# Editing an antibody Fv against a helix-turn-helix transcriptional regulator

The target was a helix-turn-helix transcriptional regulator from Chitinophagaceae: MVKSNSQRYYRDEQLLAFIGAKMKEIRLSKDISIGVLAKECKVDDSQISRMEHGKVNFSMSMLYRIAEVLKVAPRDLLPPL

The starting antibody Fv, numbered sequentially along each chain, was: VH: EVQLVQSGAEVKKPGESLKISCKGSGYTFTRSDMHWVRQAPGQRLEWMGSIDLEDGIPAYNQKFKDRFVFSLDTSVSTAYLQISSLKAEDTAVYYCARSYGIIMHYWGQGTTVTVSS VL: DIQMTQSPSSVSASVGDRVTITCSASQGIYNFLNWYQQKPGKAPKLLIYHADKLESGVPSRFSGSGSGTDFTLTISSLQPEDFATYYCQYHLQVPYTFGGGTKLEIK

The predicted pose of the binder on its target:
């Protein structure tokens, strides 16, 4: 679960918005509910919603777990180089 | 074949209220977002907000959060836009648009609302 | 809020011409930009999503390009049915914002 420590680290709001929007796009295209993703990531539904709105500066481990649940490569959640 | 059919044109007086319907067909109604977009005469398209068709939670553009209410009735595959305390500046065409993913792929035909004294 | 500046506001062109319409965002938006076509009295129709991806059923003469802040919609060989107003739309974070539109008139 992403917590207060992430609020004190470097934070790129545009990047978080990108990742959140991409998460939501892929999740919906695969007909996966917020509840299913939350359960598989061991967070509550509100945390997934906050992530999808770019409100959470979550860990690399969480990024990889989300990618795993959504059955995509982690790079598919990141902006192109 | 996804279709969004909106209720017919409305002519109202200031202070009245109205409720526009948007009925979806040809697709699972839930697990999507319904967006509301307005276009005043001669003006650009303006995003009013959306409602999550799965859980019914709306997200409003801050400009529209006071007199505008989004709702849904999934039993009849219909989303609603309710406007209260109508003003002359509410005169516009109101569109519903359904996203697939995060992209508004499907649009209703629009509902023309005229508010005049 | 992100401002979307569209230019030109109008353009007049002949059938067969190449037409380019631009849209600029007030800050970087990656590729989260869509293009719509709207004919008088009709709902908008999605043409291009994510800056450069062609929507199903849209003729291949339409193409989009750009990323970051500057985006273009190109019609490679203008047809009579392309008379319309064209809008770009920002779609990364709420509130989503449309450009002011470009009215394309066919000579």
């Amino acid at each position: 679960m992403v917590k207060s420590n992430s609020q004190r680290y470097y934070r790129d709001e545009q990047l978080l918005a990108f990742i959140g929007a991409k998460m939501k796009e892929i999740r919906l295209s695969k007909d996966i509910s917020i509840g299913v993703l939350a359960k598989e990531c061991k967070v509550d539904d509100s945390q997934i919603s906050r992530m999808e709105h770019g409100k959470v500066n979550f860990s690399m481990s969480m990024l990889y777990r989300i990618a795993e649940v959504l059955k995509v490569a982690p790079r598919d959640l990141l902006p192109p180089l | 074949e996804v279709q969004l059919v909106q209720s017919g044109a409305e002519v109202k007086k200031p202070g009245e209220s109205l409720k526009i319907s948007c009925k979806g067909s040809g697709y699972t109604f839930t697990r999507s977002d319904m967006h509301w977009v307005r276009q005043a005469p001669g003006q650009r398209l303006e995003w009013m907000g959306s409602i999550d068709l799965e859980d019914g939670i709306p997200a409003y553009n801050q400009k529209f959060k006071d007199r505008f209410v989004f709702s849904l009735d999934t039993s009849v595959s219909t989303a609603y836009l309710q406007i209260s305390s109508l003003k002359a500046e509410d005169t516009a065409v109101y569109y519903c648009a359904r996203s697939y993913g995060i992209i508004m792929h499907y649009w209703g035909q629009g509902t023309t609302v005229t508010v005049s004294s | 809020d992100i401002q979307m500046t569209q230019s030109p506001s109008s353009v007049s062109a002949s059938v067969g011409d190449r037409v380019t319409i631009t849209c600029s965002a007030s800050q970087g938006i990656y590729n989260f930009l869509n293009w719509y076509q709207q004919k008088p009295g009709k709902a908008p129709k999605l043409l291009i999503y994510h800056a450069d991806k062609l929507e199903s059923g849209v003729p291949s003469r339409f193409s989009g390009s750009g990323s970051g802040t500057d985006f273009t919609l190109t019609i490679s060989s203008l047809q009579p049915e392309d008379f319309a107003t064209y809008y770009c739309q920002y779609h990364l974070q709420v509130p989503y914002t449309f450009g002011g539109g470009t009215k394309l008139e066919i000579k």

All structures and binding effects described here were predicted by computation, and none was observed in an experiment.

## Design 1: heavy-chain R31P

The edit R31P, in heavy-chain CDR-H1, was predicted to be harmful. Proline removed a positive charge and restricted the backbone, but neither antibody could be placed reliably on the target, so contacts offered no explanation. The starting design remained the running best.

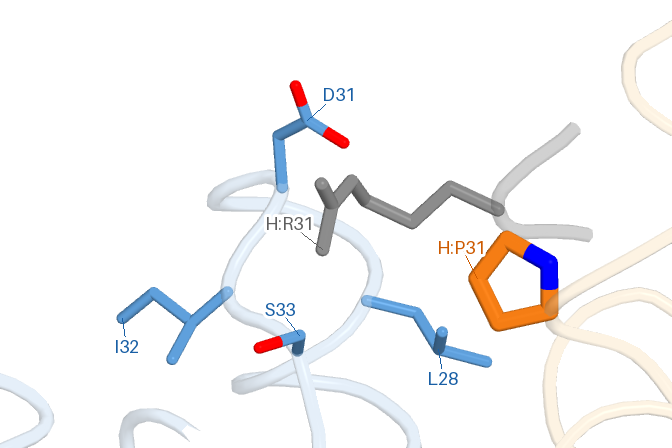
Heavy-chain R31P, with the old side chain in gray, the new one in orange, and target Leu28, Asp31, Ile32 and Ser33 in blue. These views use one predicted model apiece and draw its polar contacts as dashes; the description keeps to bonds found in a majority of the models.

## Design 2: light-chain G28K and Y30E

With G28K and Y30E in light-chain CDR-L1, predicted affinity decreased. Charged residues replaced a flexible glycine and an aromatic ring. The binding geometry was still uncertain, and neither edit could be blamed separately. Both were dropped.

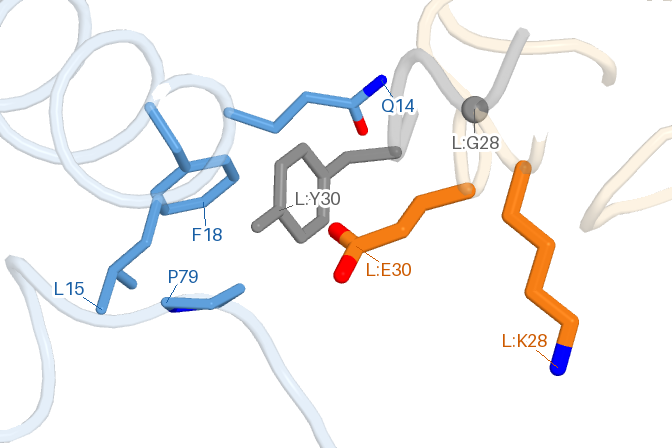
Light-chain G28K and Y30E, with target Gln14, Leu15, Phe18 and Pro79.

## Design 3: heavy-chain Y100F and light-chain L92D

Combining heavy-chain Y100F with light-chain L92D weakened the modelled interaction. CDR-H3 lost a hydroxyl group, and CDR-L3 exchanged a hydrophobic side chain for an acid. Without a dependable model of the complex, the cause was unclear. Neither edit was kept.

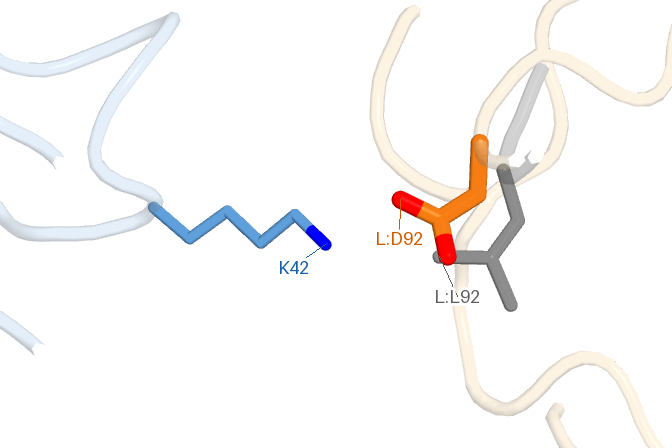
Light-chain L92D and target Lys42, with the old binder superimposed on the new pose.

## Design 4: heavy-chain G56L

G56L, in heavy-chain CDR-H2, was predicted to stabilize the complex greatly. The antibody now took up a definite position, yet heavy-chain Leu56 made no consistent contact with the target. Leucine permits fewer backbone conformations than glycine, so it may have helped indirectly by shaping the loop. This design became the running best.

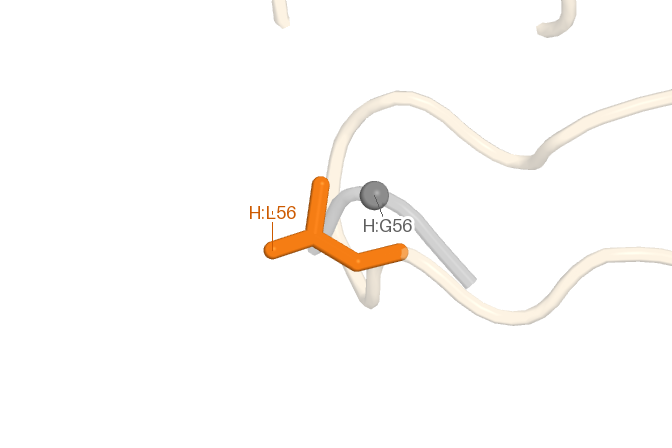
Heavy-chain G56L, with the old binder superimposed on the new pose and no target residue near enough to draw.

## Design 5: heavy-chain D33N

Predicted affinity decreased with D33N in heavy-chain CDR-H1. The aspartate had formed a salt bridge with target Lys24, whereas asparagine offered that lysine only a hydrogen bond. Because the two side chains are nearly the same size, the negative charge was probably what mattered. Heavy-chain Asp33 was retained.

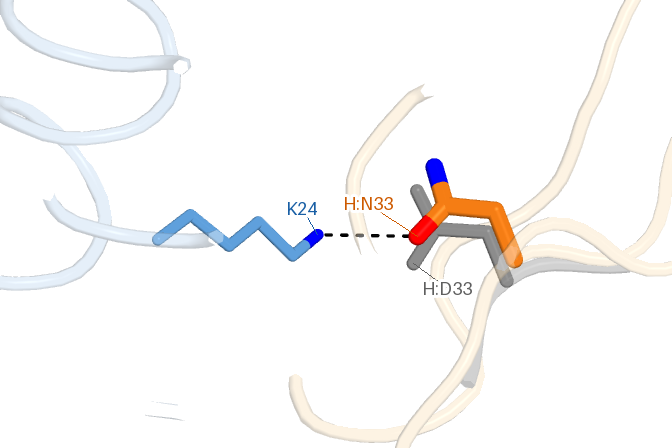
Heavy-chain D33N, with target Lys24.

## Design 6: light-chain Q93M

Q93M, in light-chain CDR-L3, was predicted to be harmless but brought no clear gain. Glutamine had rested against target Gln14 and Ala17, and the less polar methionine also reached target Glu13. Touching more of this helix was apparently not enough, and the running best was unchanged.

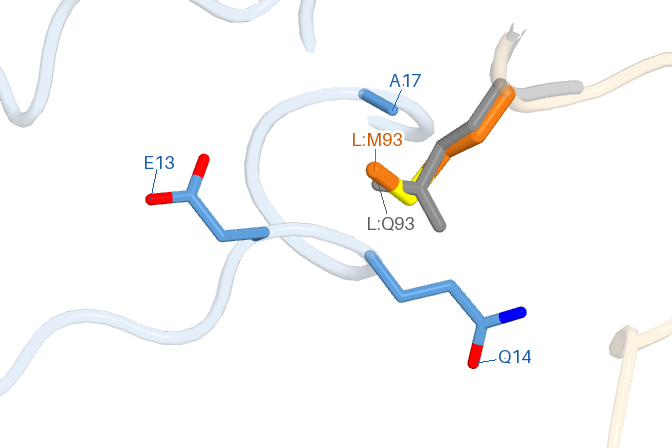
Light-chain Q93M, with target Glu13, Gln14 and Ala17.

## Design 7: heavy-chain Y100F and I103Y

Together, Y100F and I103Y in heavy-chain CDR-H3 left predicted affinity about the same. Heavy-chain Tyr100 had leaned on target Leu28 and hydrogen-bonded to its backbone, while phenylalanine did neither. Heavy-chain Tyr103 settled against target Glu25, which isoleucine had only grazed. Light-chain Leu92 and Gln93 lost contact with target Phe18 and Gln14, respectively. Gains and losses may have cancelled, and the pair was set aside.

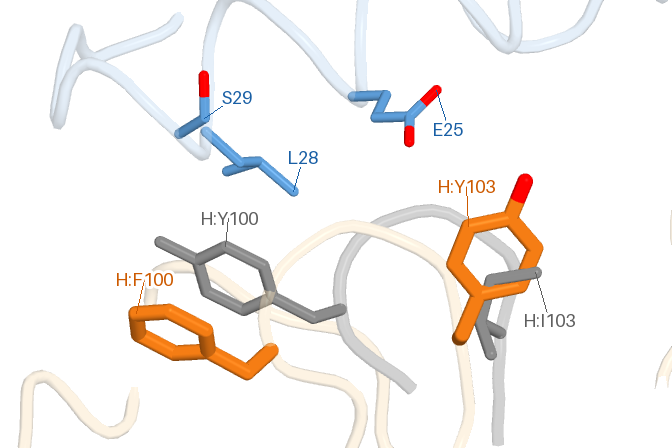
Heavy-chain Y100F and I103Y, with target Glu25, Leu28 and Ser29.

## Design 8: heavy-chain Y100K

The modelled interaction became much stronger with heavy-chain Y100K. Lysine gave up the tyrosine's contacts with target Leu28 and found no lasting partner, but the interface shifted around it. Heavy-chain Ile102 came to lie against target Lys24 and Glu25, and light-chain Gln93 gained a hydrogen bond to the backbone of target His53. Meanwhile, heavy-chain Asp55 lost its packing against target Ser49 and its hydrogen bond to target His53, and light-chain Leu92 left target Gln14.

The benefit may have come from better seating of CDR-H3, or from a longer-range attraction between lysine and acidic target residues. Y100K joined G56L in the running best.

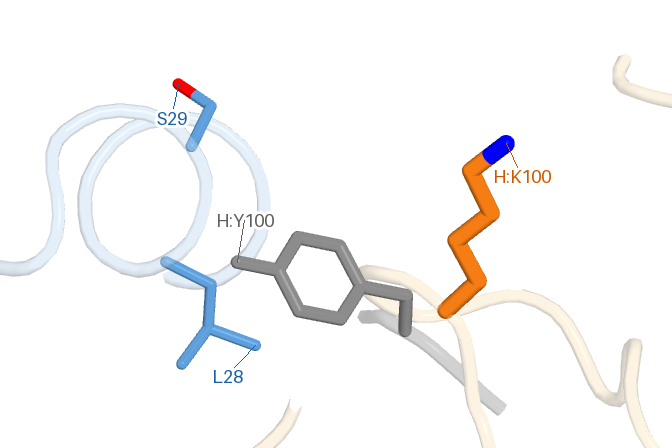
Heavy-chain Y100K, with target Leu28 and Ser29.

## Design 9: heavy-chain I57V

I57V, in heavy-chain CDR-H2, made little difference to predicted affinity. Neither isoleucine nor the smaller valine engaged the target consistently, so there was probably little to lose. The edit was not carried forward.

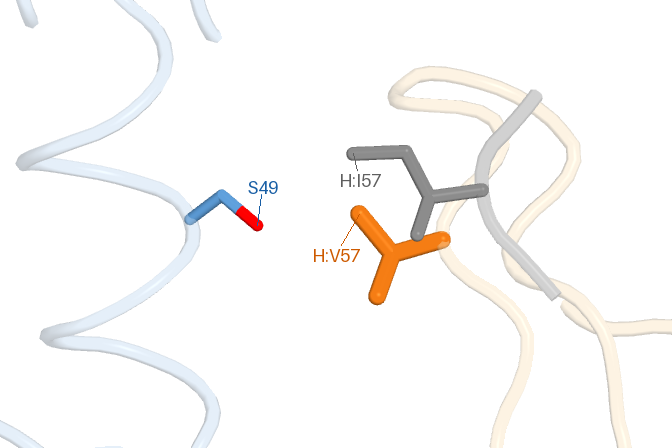
Heavy-chain I57V, with target Ser49.

## Design 10: light-chain L92R

Light-chain L92R was predicted to destabilize the complex severely. Leucine had sat against target Ala17 and Phe18, whereas arginine met target Ala17 and Ala21. Light-chain Gln93 also lost its hydrogen bond to the backbone of target His53. A long, charged side chain probably suited this nonpolar helix face poorly, since it would shed water without gaining an opposite charge. Leucine stayed.

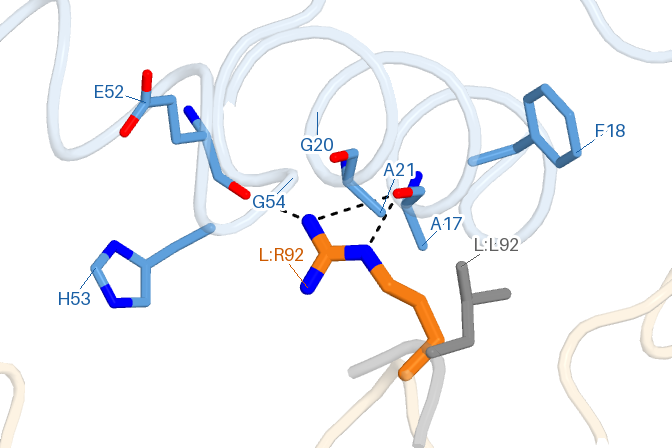
Light-chain L92R, with target Ala17, Phe18, Gly20, Ala21, Glu52, His53 and Gly54.

## Design 11: heavy-chain R31K and light-chain Y30F

Heavy-chain R31K and light-chain Y30F were predicted to be harmless as a pair. Lysine kept arginine's salt bridge to target Asp31 and its packing against target Leu28 and Ser33. It lost a hydrogen bond to the backbone of target Asp31, but also avoided a close approach to the like-charged target Arg27. Light-chain Phe30 still covered target Gln14, Phe18 and Pro79, though no longer Leu15.

Light-chain Leu92 and Gln93 lost their respective contacts with target Phe18 and His53, suggesting that those losses alone had not explained the L92R result. With no net gain, neither edit was adopted.

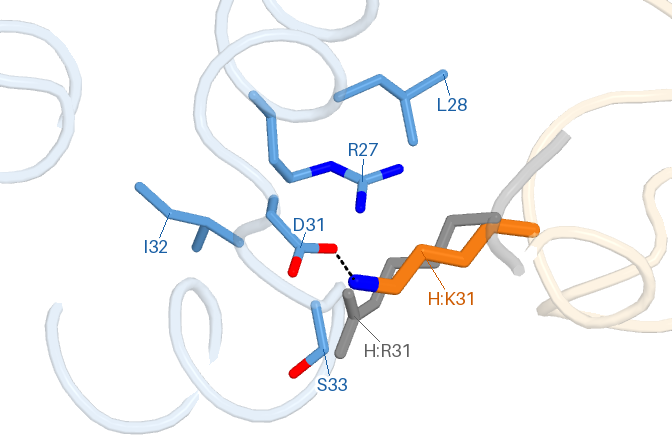
Heavy-chain R31K, with target Arg27, Leu28, Asp31, Ile32 and Ser33.

## Design 12: heavy-chain I102N and light-chain L92Y

When heavy-chain I102N was combined with light-chain L92Y, predicted affinity decreased sharply. In CDR-H3, isoleucine had spanned target Ala21, Lys24 and Glu25, but asparagine merely brushed Ala21. Light-chain Tyr92 lay against target Phe18 and Ala21 and left Ala17. Target His53 lost its backbone hydrogen bond with light-chain Gln93 and gained a bond with heavy-chain Asp55. Lost hydrophobic packing was a plausible cause, although the edits could not be separated. Both were discarded.

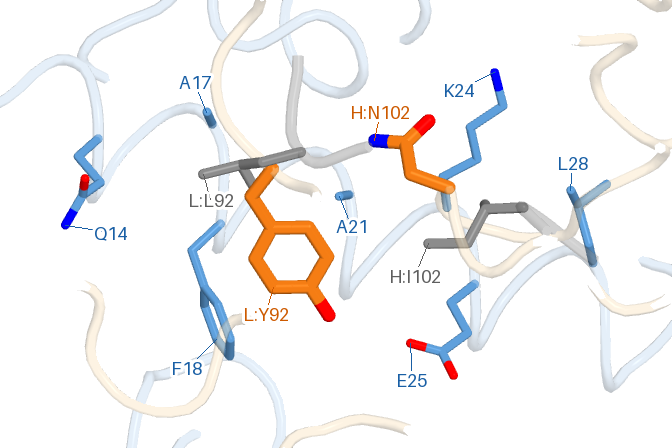
Heavy-chain I102N and light-chain L92Y, with target Gln14, Ala17, Phe18, Ala21, Lys24, Glu25 and Leu28.

## Design 13: heavy-chain S32G and light-chain Q93M

The pairing of heavy-chain S32G with light-chain Q93M was predicted to be helpful. In CDR-H1, serine had made no consistent contact, while glycine lightly touched target Leu28. Methionine kept glutamine's contact with target Ala17 and traded the hydrogen bond to target His53 for packing against target Glu13 and Gln14. Heavy-chain Asp55 regained its packing against target Ser49, and light-chain Leu92 moved off target Phe18.

Q93M alone had been neutral, but that was before Y100K, and S32G was never tried alone. The gain therefore belonged to the pair, and both edits entered the running best.

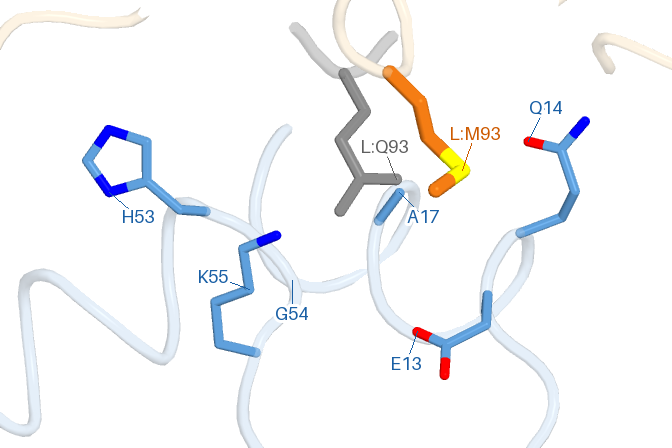
Light-chain Q93M, with target Glu13, Gln14, Ala17, His53, Gly54 and Lys55.

## Design 14: heavy-chain I102V

Heavy-chain I102V made the modelled interaction weaker. Although only one carbon smaller, valine did not sustain isoleucine's contacts with target Ala21, Lys24 and Glu25. Heavy-chain Asp55 gained a hydrogen bond to target His53, and heavy-chain Arg31 moved away from target Arg27, but these changes did not compensate. The position seemed to need reach as well as hydrophobicity, and isoleucine was kept.

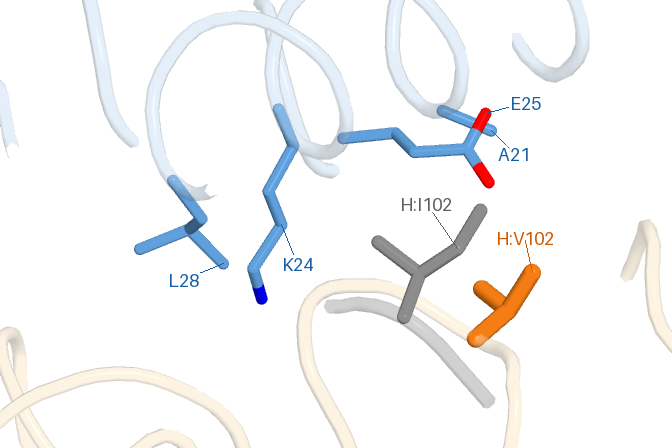
Heavy-chain I102V, with target Ala21, Lys24, Glu25 and Leu28.

## Design 15: heavy-chain D55E and light-chain N31M

Heavy-chain D55E with light-chain N31M was predicted to destabilize the complex. The longer acid kept the hydrogen bond to target Ser49 but shifted its packing from that residue to target Ile34. In CDR-L1, methionine pressed against target Phe18, which asparagine had only skimmed. Heavy-chain Arg31 gained contact with target Ile32, while light-chain His50 and Met93 lost packing against target Glu25 and Gln14, respectively. The longer side chains may have unsettled the fit elsewhere, and neither was retained.

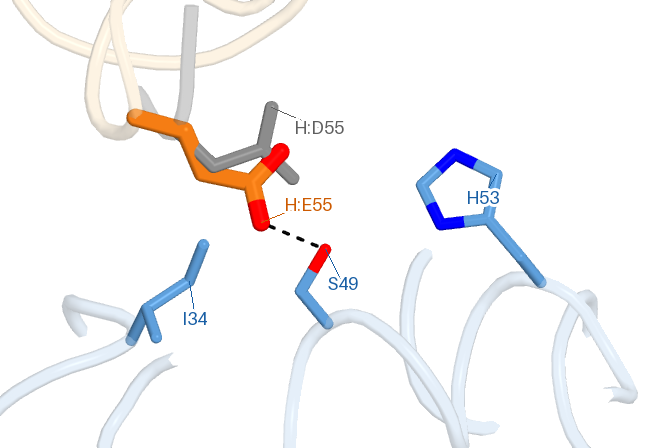
Heavy-chain D55E, with target Ile34, Ser49 and His53.

## Design 16: light-chain D52T

Predicted affinity was essentially unchanged by D52T in light-chain CDR-L2. Neither residue held a contact with the target, which probably explained why this charge was dispensable. The running best stayed as it was.

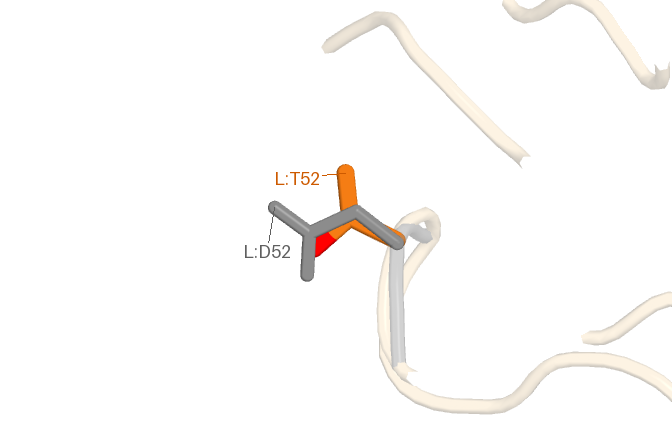
Light-chain D52T, with no target residue near enough to draw.

## Design 17: heavy-chain I57V

Tried again on the newer running best, heavy-chain I57V was predicted to be harmless. Both side chains only grazed target Ser49, consistent with a tolerant position at the rim. The edit offered no advantage and was left out.

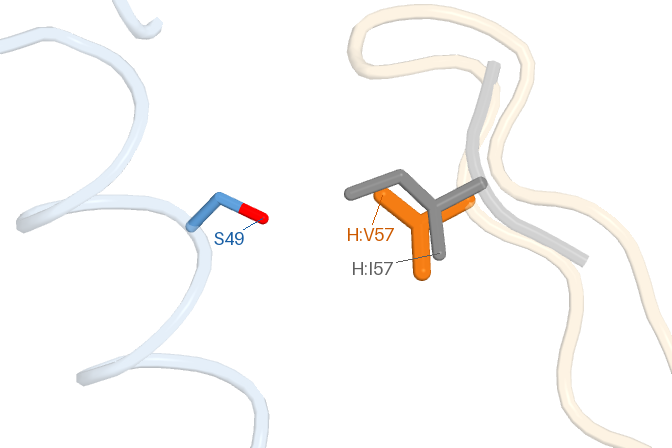
Heavy-chain I57V, shown with target Ser49.

## Design 18: light-chain Y90H

Y90H, in light-chain CDR-L3, left the modelled interaction about as strong as before. Histidine lost tyrosine's faint contact with target Gln14, which now hydrogen-bonded to light-chain Gln27 instead of the light-chain Gly28 backbone. Heavy-chain Arg31 reached target Ile32, heavy-chain Asp55 shifted its packing from target Ser49 to Ile34, and light-chain His50 lost its packing against target Glu25. These exchanges appeared to balance, and the edit was not kept.

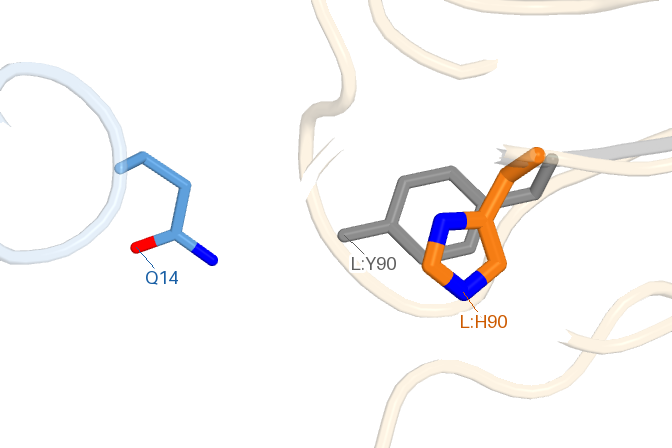
Light-chain Y90H, with target Gln14.

## The overall best and what the target wanted

Design 13 was the overall best, with a predicted affinity far above that of the start and a confidently modelled interface. It carried heavy-chain S32G, G56L and Y100K and light-chain Q93M: VH: EVQLVQSGAEVKKPGESLKISCKGSGYTFTRGDMHWVRQAPGQRLEWMGSIDLEDLIPAYNQKFKDRFVFSLDTSVSTAYLQISSLKAEDTAVYYCARSKGIIMHYWGQGTTVTVSS VL: DIQMTQSPSSVSASVGDRVTITCSASQGIYNFLNWYQQKPGKAPKLLIYHADKLESGVPSRFSGSGSGTDFTLTISSLQPEDFATYYCQYHLMVPYTFGGGTKLEIK

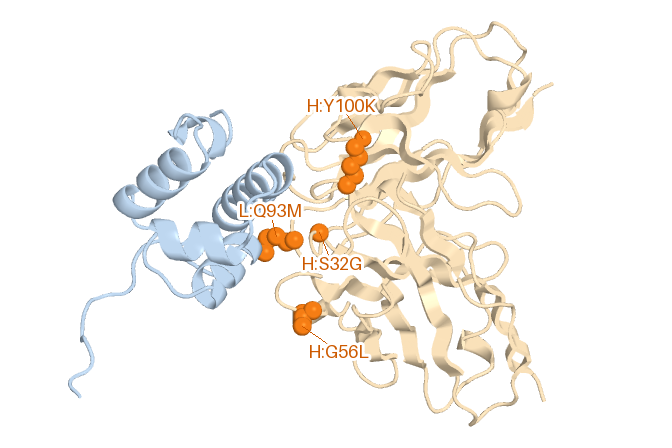
The whole final complex, with the target in pale blue, the binder in pale orange and the side chains that differ from the start as orange spheres.

The predictions favored hydrophobic and aromatic side chains along the target's helical surface from Glu13 to Glu25. Heavy-chain Ile102 covered target Ala21, Lys24 and Glu25. The rings of light-chain Tyr30 and Phe32 met target Phe18, while light-chain Leu92 and Met93 lay against target Ala17.

Around this patch, they favored complementary charges and hydrogen bonds. Heavy-chain Asp33 and Asp52 paired with target Lys24, heavy-chain Glu54 with target Arg27, and heavy-chain Arg31 (or lysine) with target Asp31. Hydrogen bonds joined heavy-chain Asp55 to target Ser49, light-chain His50 to target Glu25, and the light-chain Gly28 backbone to target Gln14. Several of these positions were never edited, so their importance rested on modelled contacts alone.

The largest predicted gains came from heavy-chain Leu56 and Lys100, which probably supported the interface indirectly. The predictions argued against neutralizing heavy-chain Asp33, shortening heavy-chain Ile102, or replacing light-chain Leu92 with a charged residue such as arginine.